Fitting a nanobody to a PqqD family protein

How does a binder cover greasy side chains without smothering the charged ones beside them? That was the problem posed by a largely helical patch on a PqqD family protein from a Methanophagales archaeon, where leucine, methionine and valine sit among acids and lysines. Burying hydrocarbon generally pays, while burying a charge without a partner costs.

The target sequence: MAEVINKKGELAKNQDGTVVLVNEKEQAFQADEPIIAIWQMCDGTRTKEDISTIVIEQTSMTTEDAEKLVSDIIGKLKEVELVT

The starting nanobody: QVQLQESGGGLVQAGGSLRLSCAASGSIFGILSTGWYRQAPGKEREFVAAILFNGVTFYADSVKGRFTISRDNAKNTVYLQMNSLKPEDTAVYYCAVSKFSGAFEYYWGQGTQVTVSS

Nothing here was measured: the structures were computed, and each change in binding reflects a model's assessment of the predicted interface. A script chose the swaps, making each design from the best one so far, called the reference. Residues are numbered sequentially along each chain, with no antibody numbering scheme.

1. The first design swapped L to E at position 32 in CDR1 and F to D at position 104 in CDR3. Both old residues lay against the target's L69, and L32 also met its P34. Computed binding was far weaker, and the model found no reliable placement for the nanobody. Two acids on a nonpolar patch would probably shed water with little in return.

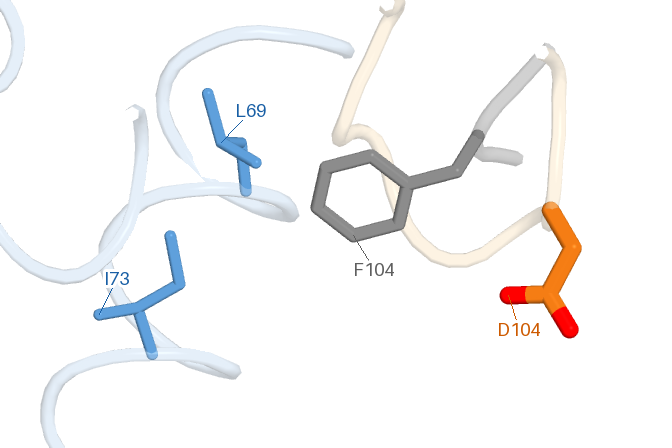
F to D at position 104 near the target's L69 and I73, laid onto the reference pose, with the old side chain gray, the new one orange and target residues blue. Throughout, dashed lines are the polar contacts of just the one model drawn; some don't hold up in repeat predictions, and the text doesn't count them.

2. Two CDR3 rings were replaced, F to K at position 100 and F to M at position 104. F100 had rested on the target's M61, D65, K68 and L69, and F104 on L69. This variant was judged likely to bind much less avidly than the reference. No convincing complex emerged, perhaps because flexible chains covered the surface less well than flat rings.

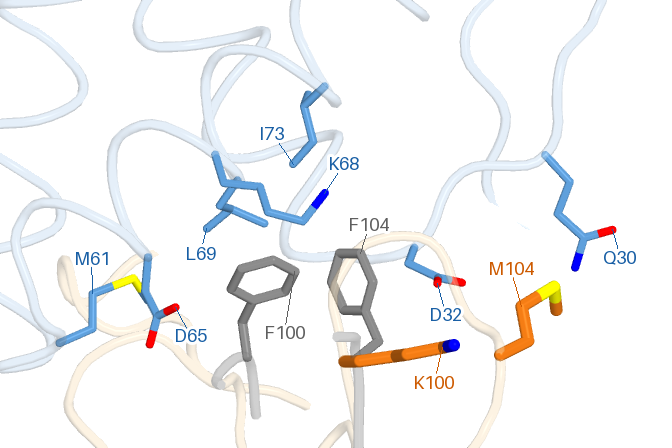
F to K at position 100 and F to M at position 104, laid onto the reference pose near the target's M61, D65, K68 and L69.

3. Next came L to R at position 52 in CDR2 and Y to H at position 106 in CDR3. L52 had touched the target's E33 and A37, while Y106 had no consistent partner. Predicted engagement faded sharply, leaving the pose uncertain. Arginine could in principle pair with E33, but may have been too long for this spot.

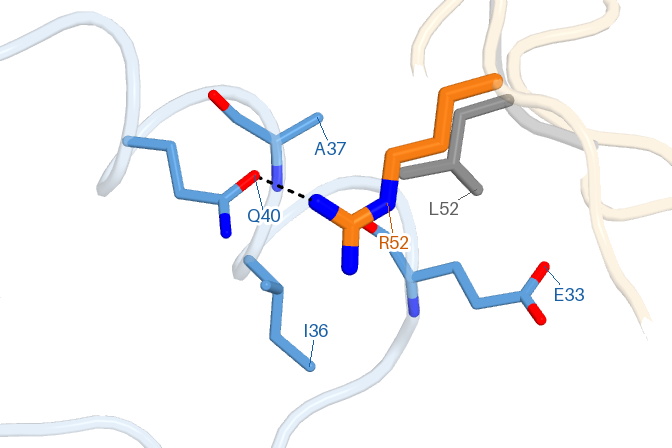
L to R at position 52, with the target's E33, I36, A37 and Q40.

4. This design swapped F to S at position 29 in CDR1 and Y to D at position 59 in CDR2. F29 had leaned on the target's S60, and Y59 had only grazed its K13. Introducing the pair raised predicted binding, and it became the reference. S29 still met S60, and D59 still only grazed K13, so the contacts did not explain the gain. An acid near that lysine may have helped at a distance.

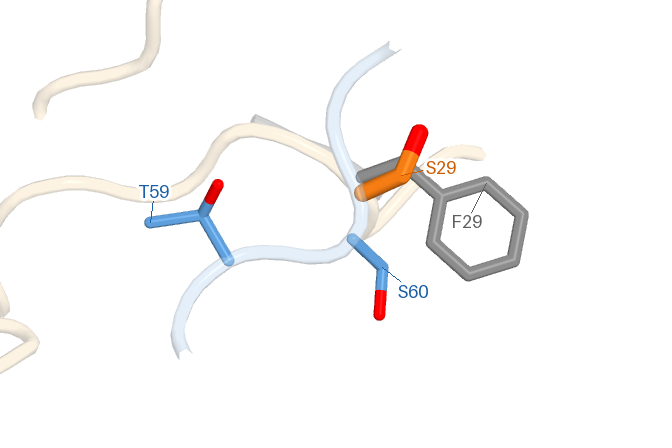
F to S at position 29, beside the target's T59 and S60.

5. Three swaps came together: S to H at position 29, G to L at position 30 and F to M at position 100. S29 had touched the target's S60, G30 had made a backbone-to-backbone hydrogen bond with its T59, and F100 had covered its M61, D65, K68 and L69. So edited, the binder was expected to bind much less strongly, and it could not be docked with confidence. Glycine allows close approaches and unusual backbone angles, which leucine may have prevented.

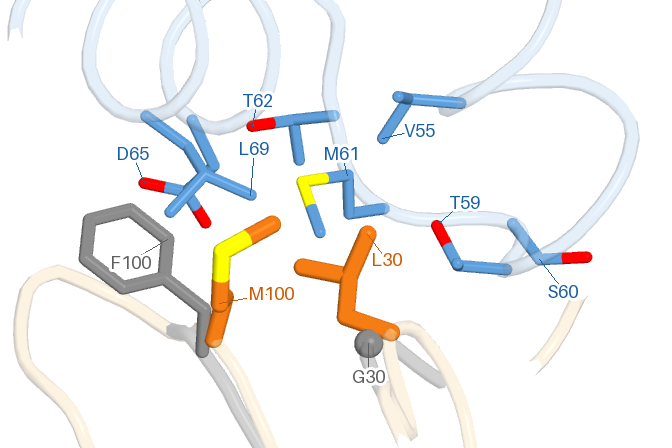
G to L at position 30 and F to M at position 100, laid onto the reference pose near the target's T59, M61, D65 and L69.

6. The swaps were G to R at position 30 and F to A at position 104. G30 had bonded to the backbone of the target's T59, and in this reference F104 touched its P34 and L69. The variant was a far weaker predicted binder, with no settled pose. Crowding at position 30 or a gap left by the ring could each have been responsible.

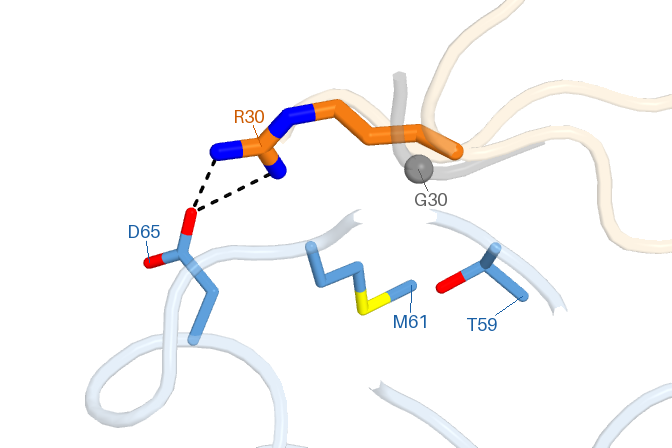
G to R at position 30, with the target's T59, M61 and D65.

7. This design swapped I to S at position 31 and S to N at position 101, residues that had merely brushed the target's T59 and D65, respectively. Computed binding fell steeply, and no dependable complex formed. Such faint contacts offered little explanation, though I31 may have been supporting CDR1 from within.

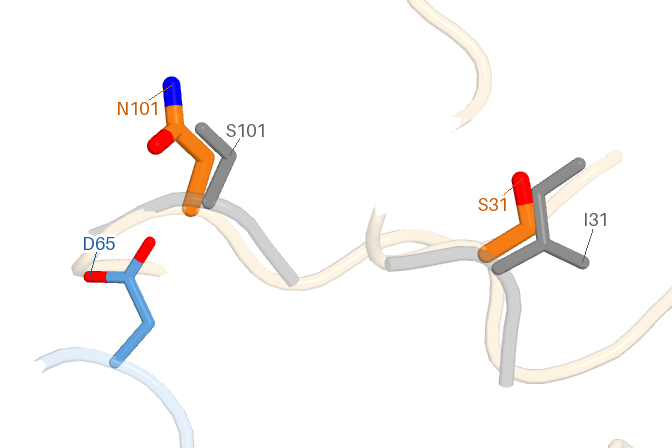
I to S at position 31 and S to N at position 101, with the target's D65.

8. Tyrosines went into CDR1 and CDR3, I to Y at position 31 and S to Y at position 98. I31 had lightly touched the target's T59, and S98 its P34. The variant was expected to bind far less avidly, and its placement was unresolved. The rings may have lacked room and pushed the loops out of shape.

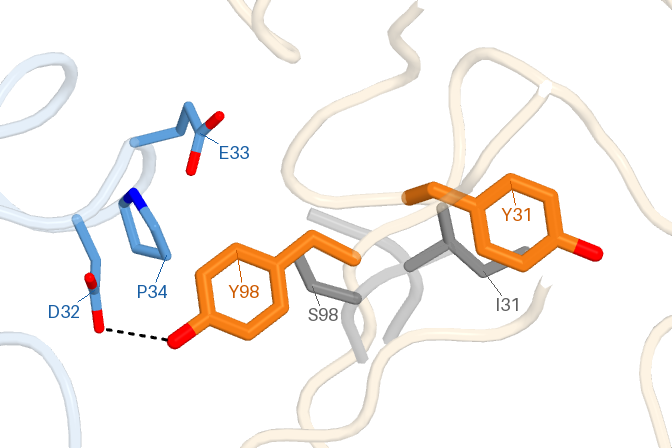
I to Y at position 31 and S to Y at position 98, near the target's D32, E33 and P34.

9. Next were S to A at position 29 and L to I at position 52. S29 had sat against the target's S60, and L52 against its E33 and A37. Predicted engagement intensified, and both swaps were carried into a new reference. A29 kept S60, while I52 kept E33 but let go of A37. No added contact explained the gain, although isoleucine's branching may have steadied CDR2.

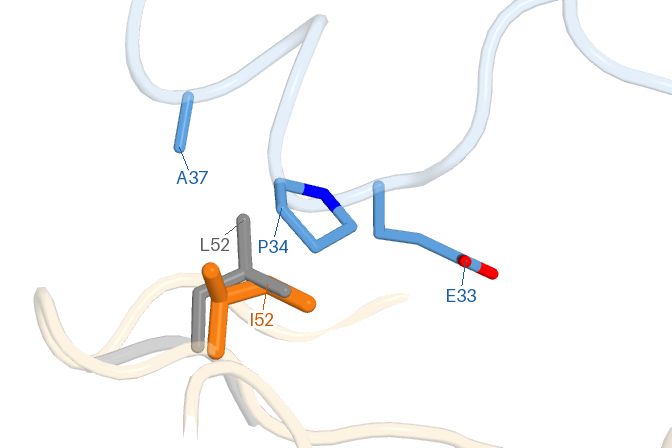
L to I at position 52, with the target's E33, P34 and A37.

10. Two CDR1 neighbours changed, A to N at position 29 and G to E at position 30. They had supplied the contact with the target's S60 and the backbone bond to its T59. Introducing them greatly lowered predicted binding, and the model could not settle on an arrangement. Larger polar side chains plausibly kept this loop from lying close to the target.

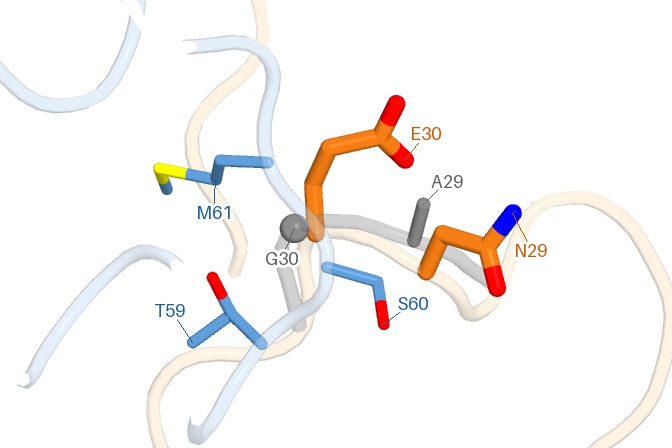
A to N at position 29 and G to E at position 30, beside the target's T59, S60 and M61.

11. This design swapped V to F at position 56 and F to L at position 58 in CDR2, plus F to Y at position 100. V56 had skimmed the target's Q40, F58 had met its E33, and F100 had covered its M61, D65, K68 and L69. With these swaps the binder was expected to bind more strongly, and it became the reference. F56 spread across the target's L11, I36 and Q40, L58 reached V19, and Y100 kept its predecessor's partners except K68. The binder's N54 gained the target's A37 and a hydrogen bond to Q40, and the binder's S33 met E33, though its L32 lost L69. Wider nonpolar coverage by CDR2 was a likely reason, but no swap could be credited alone.

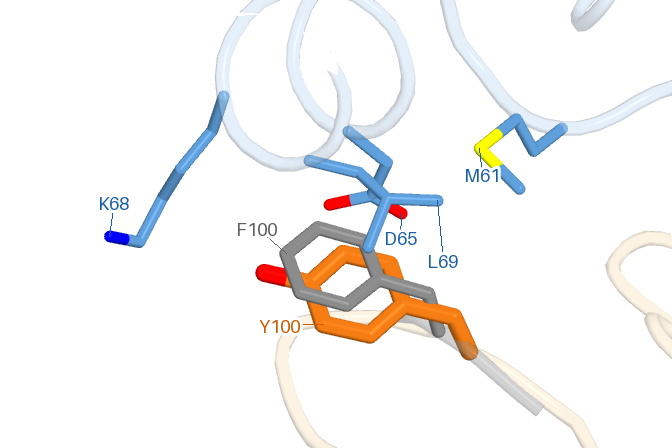
F to Y at position 100, with the target's M61, D65, K68 and L69.

12. The swaps were F to V at position 53 in CDR2 and F to L at position 104. F53 had nestled among the target's A37, M41, V55, Q58 and T59, and F104 had lain on its L69. The variant was a much weaker binder in the prediction. V53 lost A37 and V55, L104 traded L69 for P34, and the binder's N54 lost its hold on A37 and Q40. The binder's L32 picked up the target's M61 and L69, and its Y37 hydrogen-bonded to E33, but these apparently could not make up for the space the rings had filled.

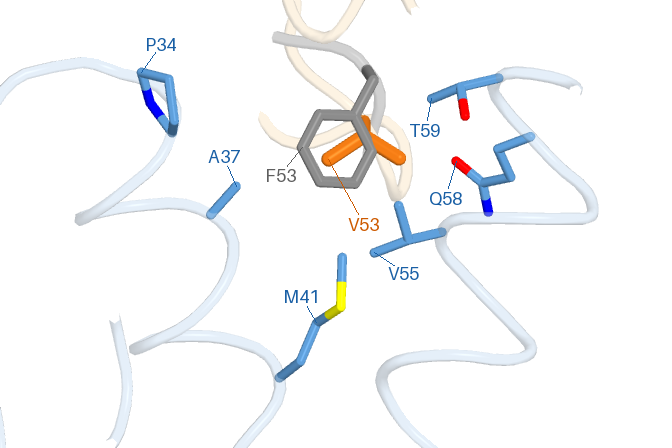
F to V at position 53, among the target's A37, M41, V55, Q58 and T59.

13. This design swapped F to H at position 56 and Y to F at position 100. F56 had covered the target's L11, I36 and Q40, and Y100 its M61, D65 and L69. Computed binding was weaker. H56 hydrogen-bonded to Q40 but gave up L11 and I36, and the binder's N54 lost A37 and its own bond to Q40. F100 regained the target's K68, while the binder's L32 and L58 picked up L69 and E33, respectively. The lost nonpolar cover at position 56 was a plausible cause, though the missing tyrosine may also have mattered.

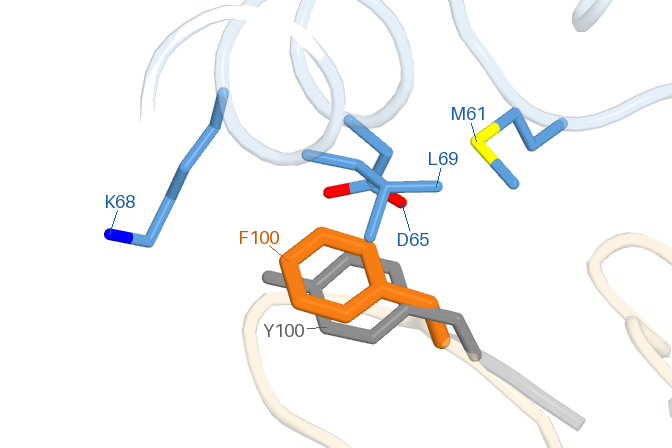
Y to F at position 100, with the target's M61, D65, K68 and L69.

14. Next came G to N at position 30 and F to Y at position 56. G30 had bonded to the target's T59 backbone, and F56 had rested on its L11, I36 and Q40. The variant was predicted to bind far less avidly, and its pose was unreliable. Losing glycine again looked suspect, so the added hydroxyl could not be judged separately.

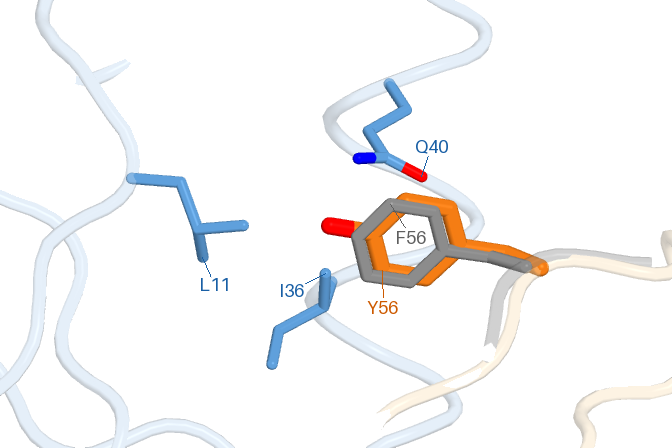
F to Y at position 56, with the target's L11, I36 and Q40.

15. The swaps were I to T at position 31 and Y to R at position 100. I31 had made glancing contact with the target's T59, and Y100 had lain across its M61, D65 and L69. Modelled engagement faded markedly, with no trustworthy structure to inspect. Arginine might have reached D65, but was probably a poor cover for the methionine and leucine, and threonine may have unsettled CDR1.

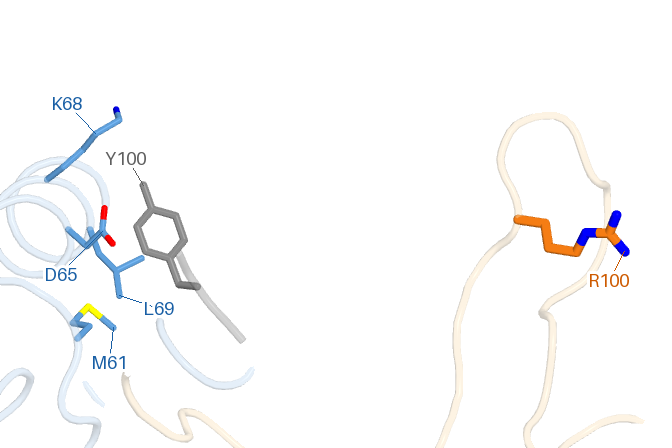
Y to R at position 100, laid onto the reference pose near the target's M61, D65, K68 and L69.

16. This design swapped A to Y at position 29 and F to T at position 56. A29 had touched the target's S60, and F56 its L11, I36 and Q40. Introducing them lowered predicted binding by a wide margin. Y29 met the target's M61 and hydrogen-bonded to T62 and D65, while T56 scarcely reached Q40. The binder's G30 lost its bond to T59, and its S33 and N54 lost E33 and A37, although its L32, A50 and I52 gained L69, E33 and A37, respectively. The new polar bonds apparently did not repay a shifted CDR1 and an uncovered nonpolar patch.

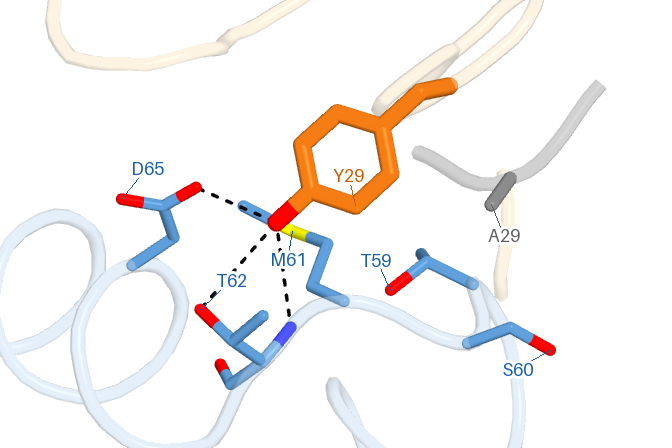
A to Y at position 29, with the target's T59, S60, M61, T62 and D65.

17. The swaps were G to H at position 30, D to W at position 59 and S to H at position 101. G30 had bonded to the target's T59, D59 had by now formed a backbone hydrogen bond with its K13, and S101 had brushed its D65. So edited, the binder was expected to bind far less strongly, and the model could not place it securely. Any of these bulkier side chains might have crowded the interface.

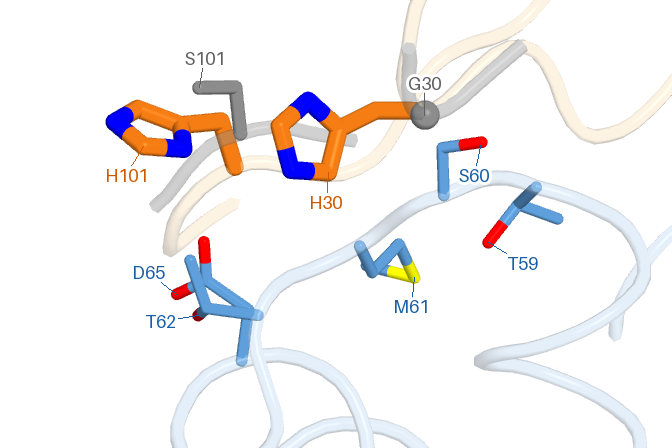
G to H at position 30 and S to H at position 101, near the target's T59, S60, M61, T62 and D65.

The best overall was design 11, with a confidently modelled interface and far stronger predicted binding than the start. It carried A29, I52, F56, L58, D59 and Y100.

Its sequence: QVQLQESGGGLVQAGGSLRLSCAASGSIAGILSTGWYRQAPGKEREFVAAIIFNGFTLDADSVKGRFTISRDNAKNTVYLQMNSLKPEDTAVYYCAVSKYSGAFEYYWGQGTQVTVSS

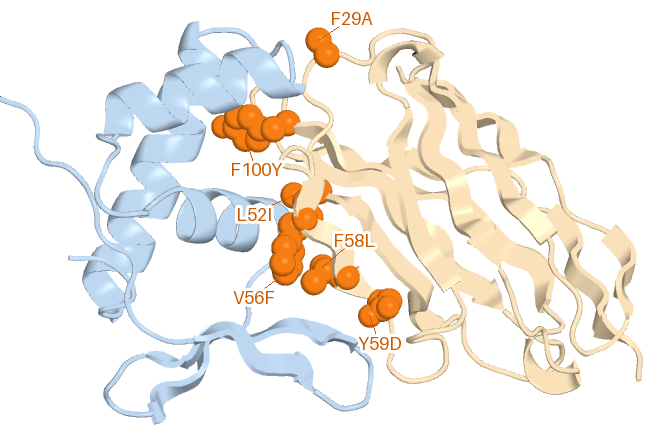
The whole final complex, with the target pale blue, the binder pale orange and side chains that differ from the start as orange spheres.

What did this target want? The predictions favored aromatic rings at binder positions 53, 56, 100 and 104. F53 sat among the target's A37, M41 and V55, F56 covered L11 and I36, Y100 spanned M61, D65 and L69, and F104 added to the cover on L69. Medium-sized nonpolar residues filled in around them, with the binder's L32 on the target's P34, I52 on E33 and I36, and L58 on V19.

They also favored a compact CDR1, with alanine or serine at position 29, glycine at 30 and isoleucine kept at 31. The hydrogen bonds came mostly from backbone, linking the binder's G30, D59 and G102 to the target's T59, K13 and D65, with the binder's N54 also bonding to Q40.

The changes to avoid, by these predictions, were any side chain at position 30, charges at 32, 52, 100 or 104, and non-aromatic replacements for those rings. Since swaps always came in groups, these preferences remained inferences from recurring patterns, and actual binding was untested.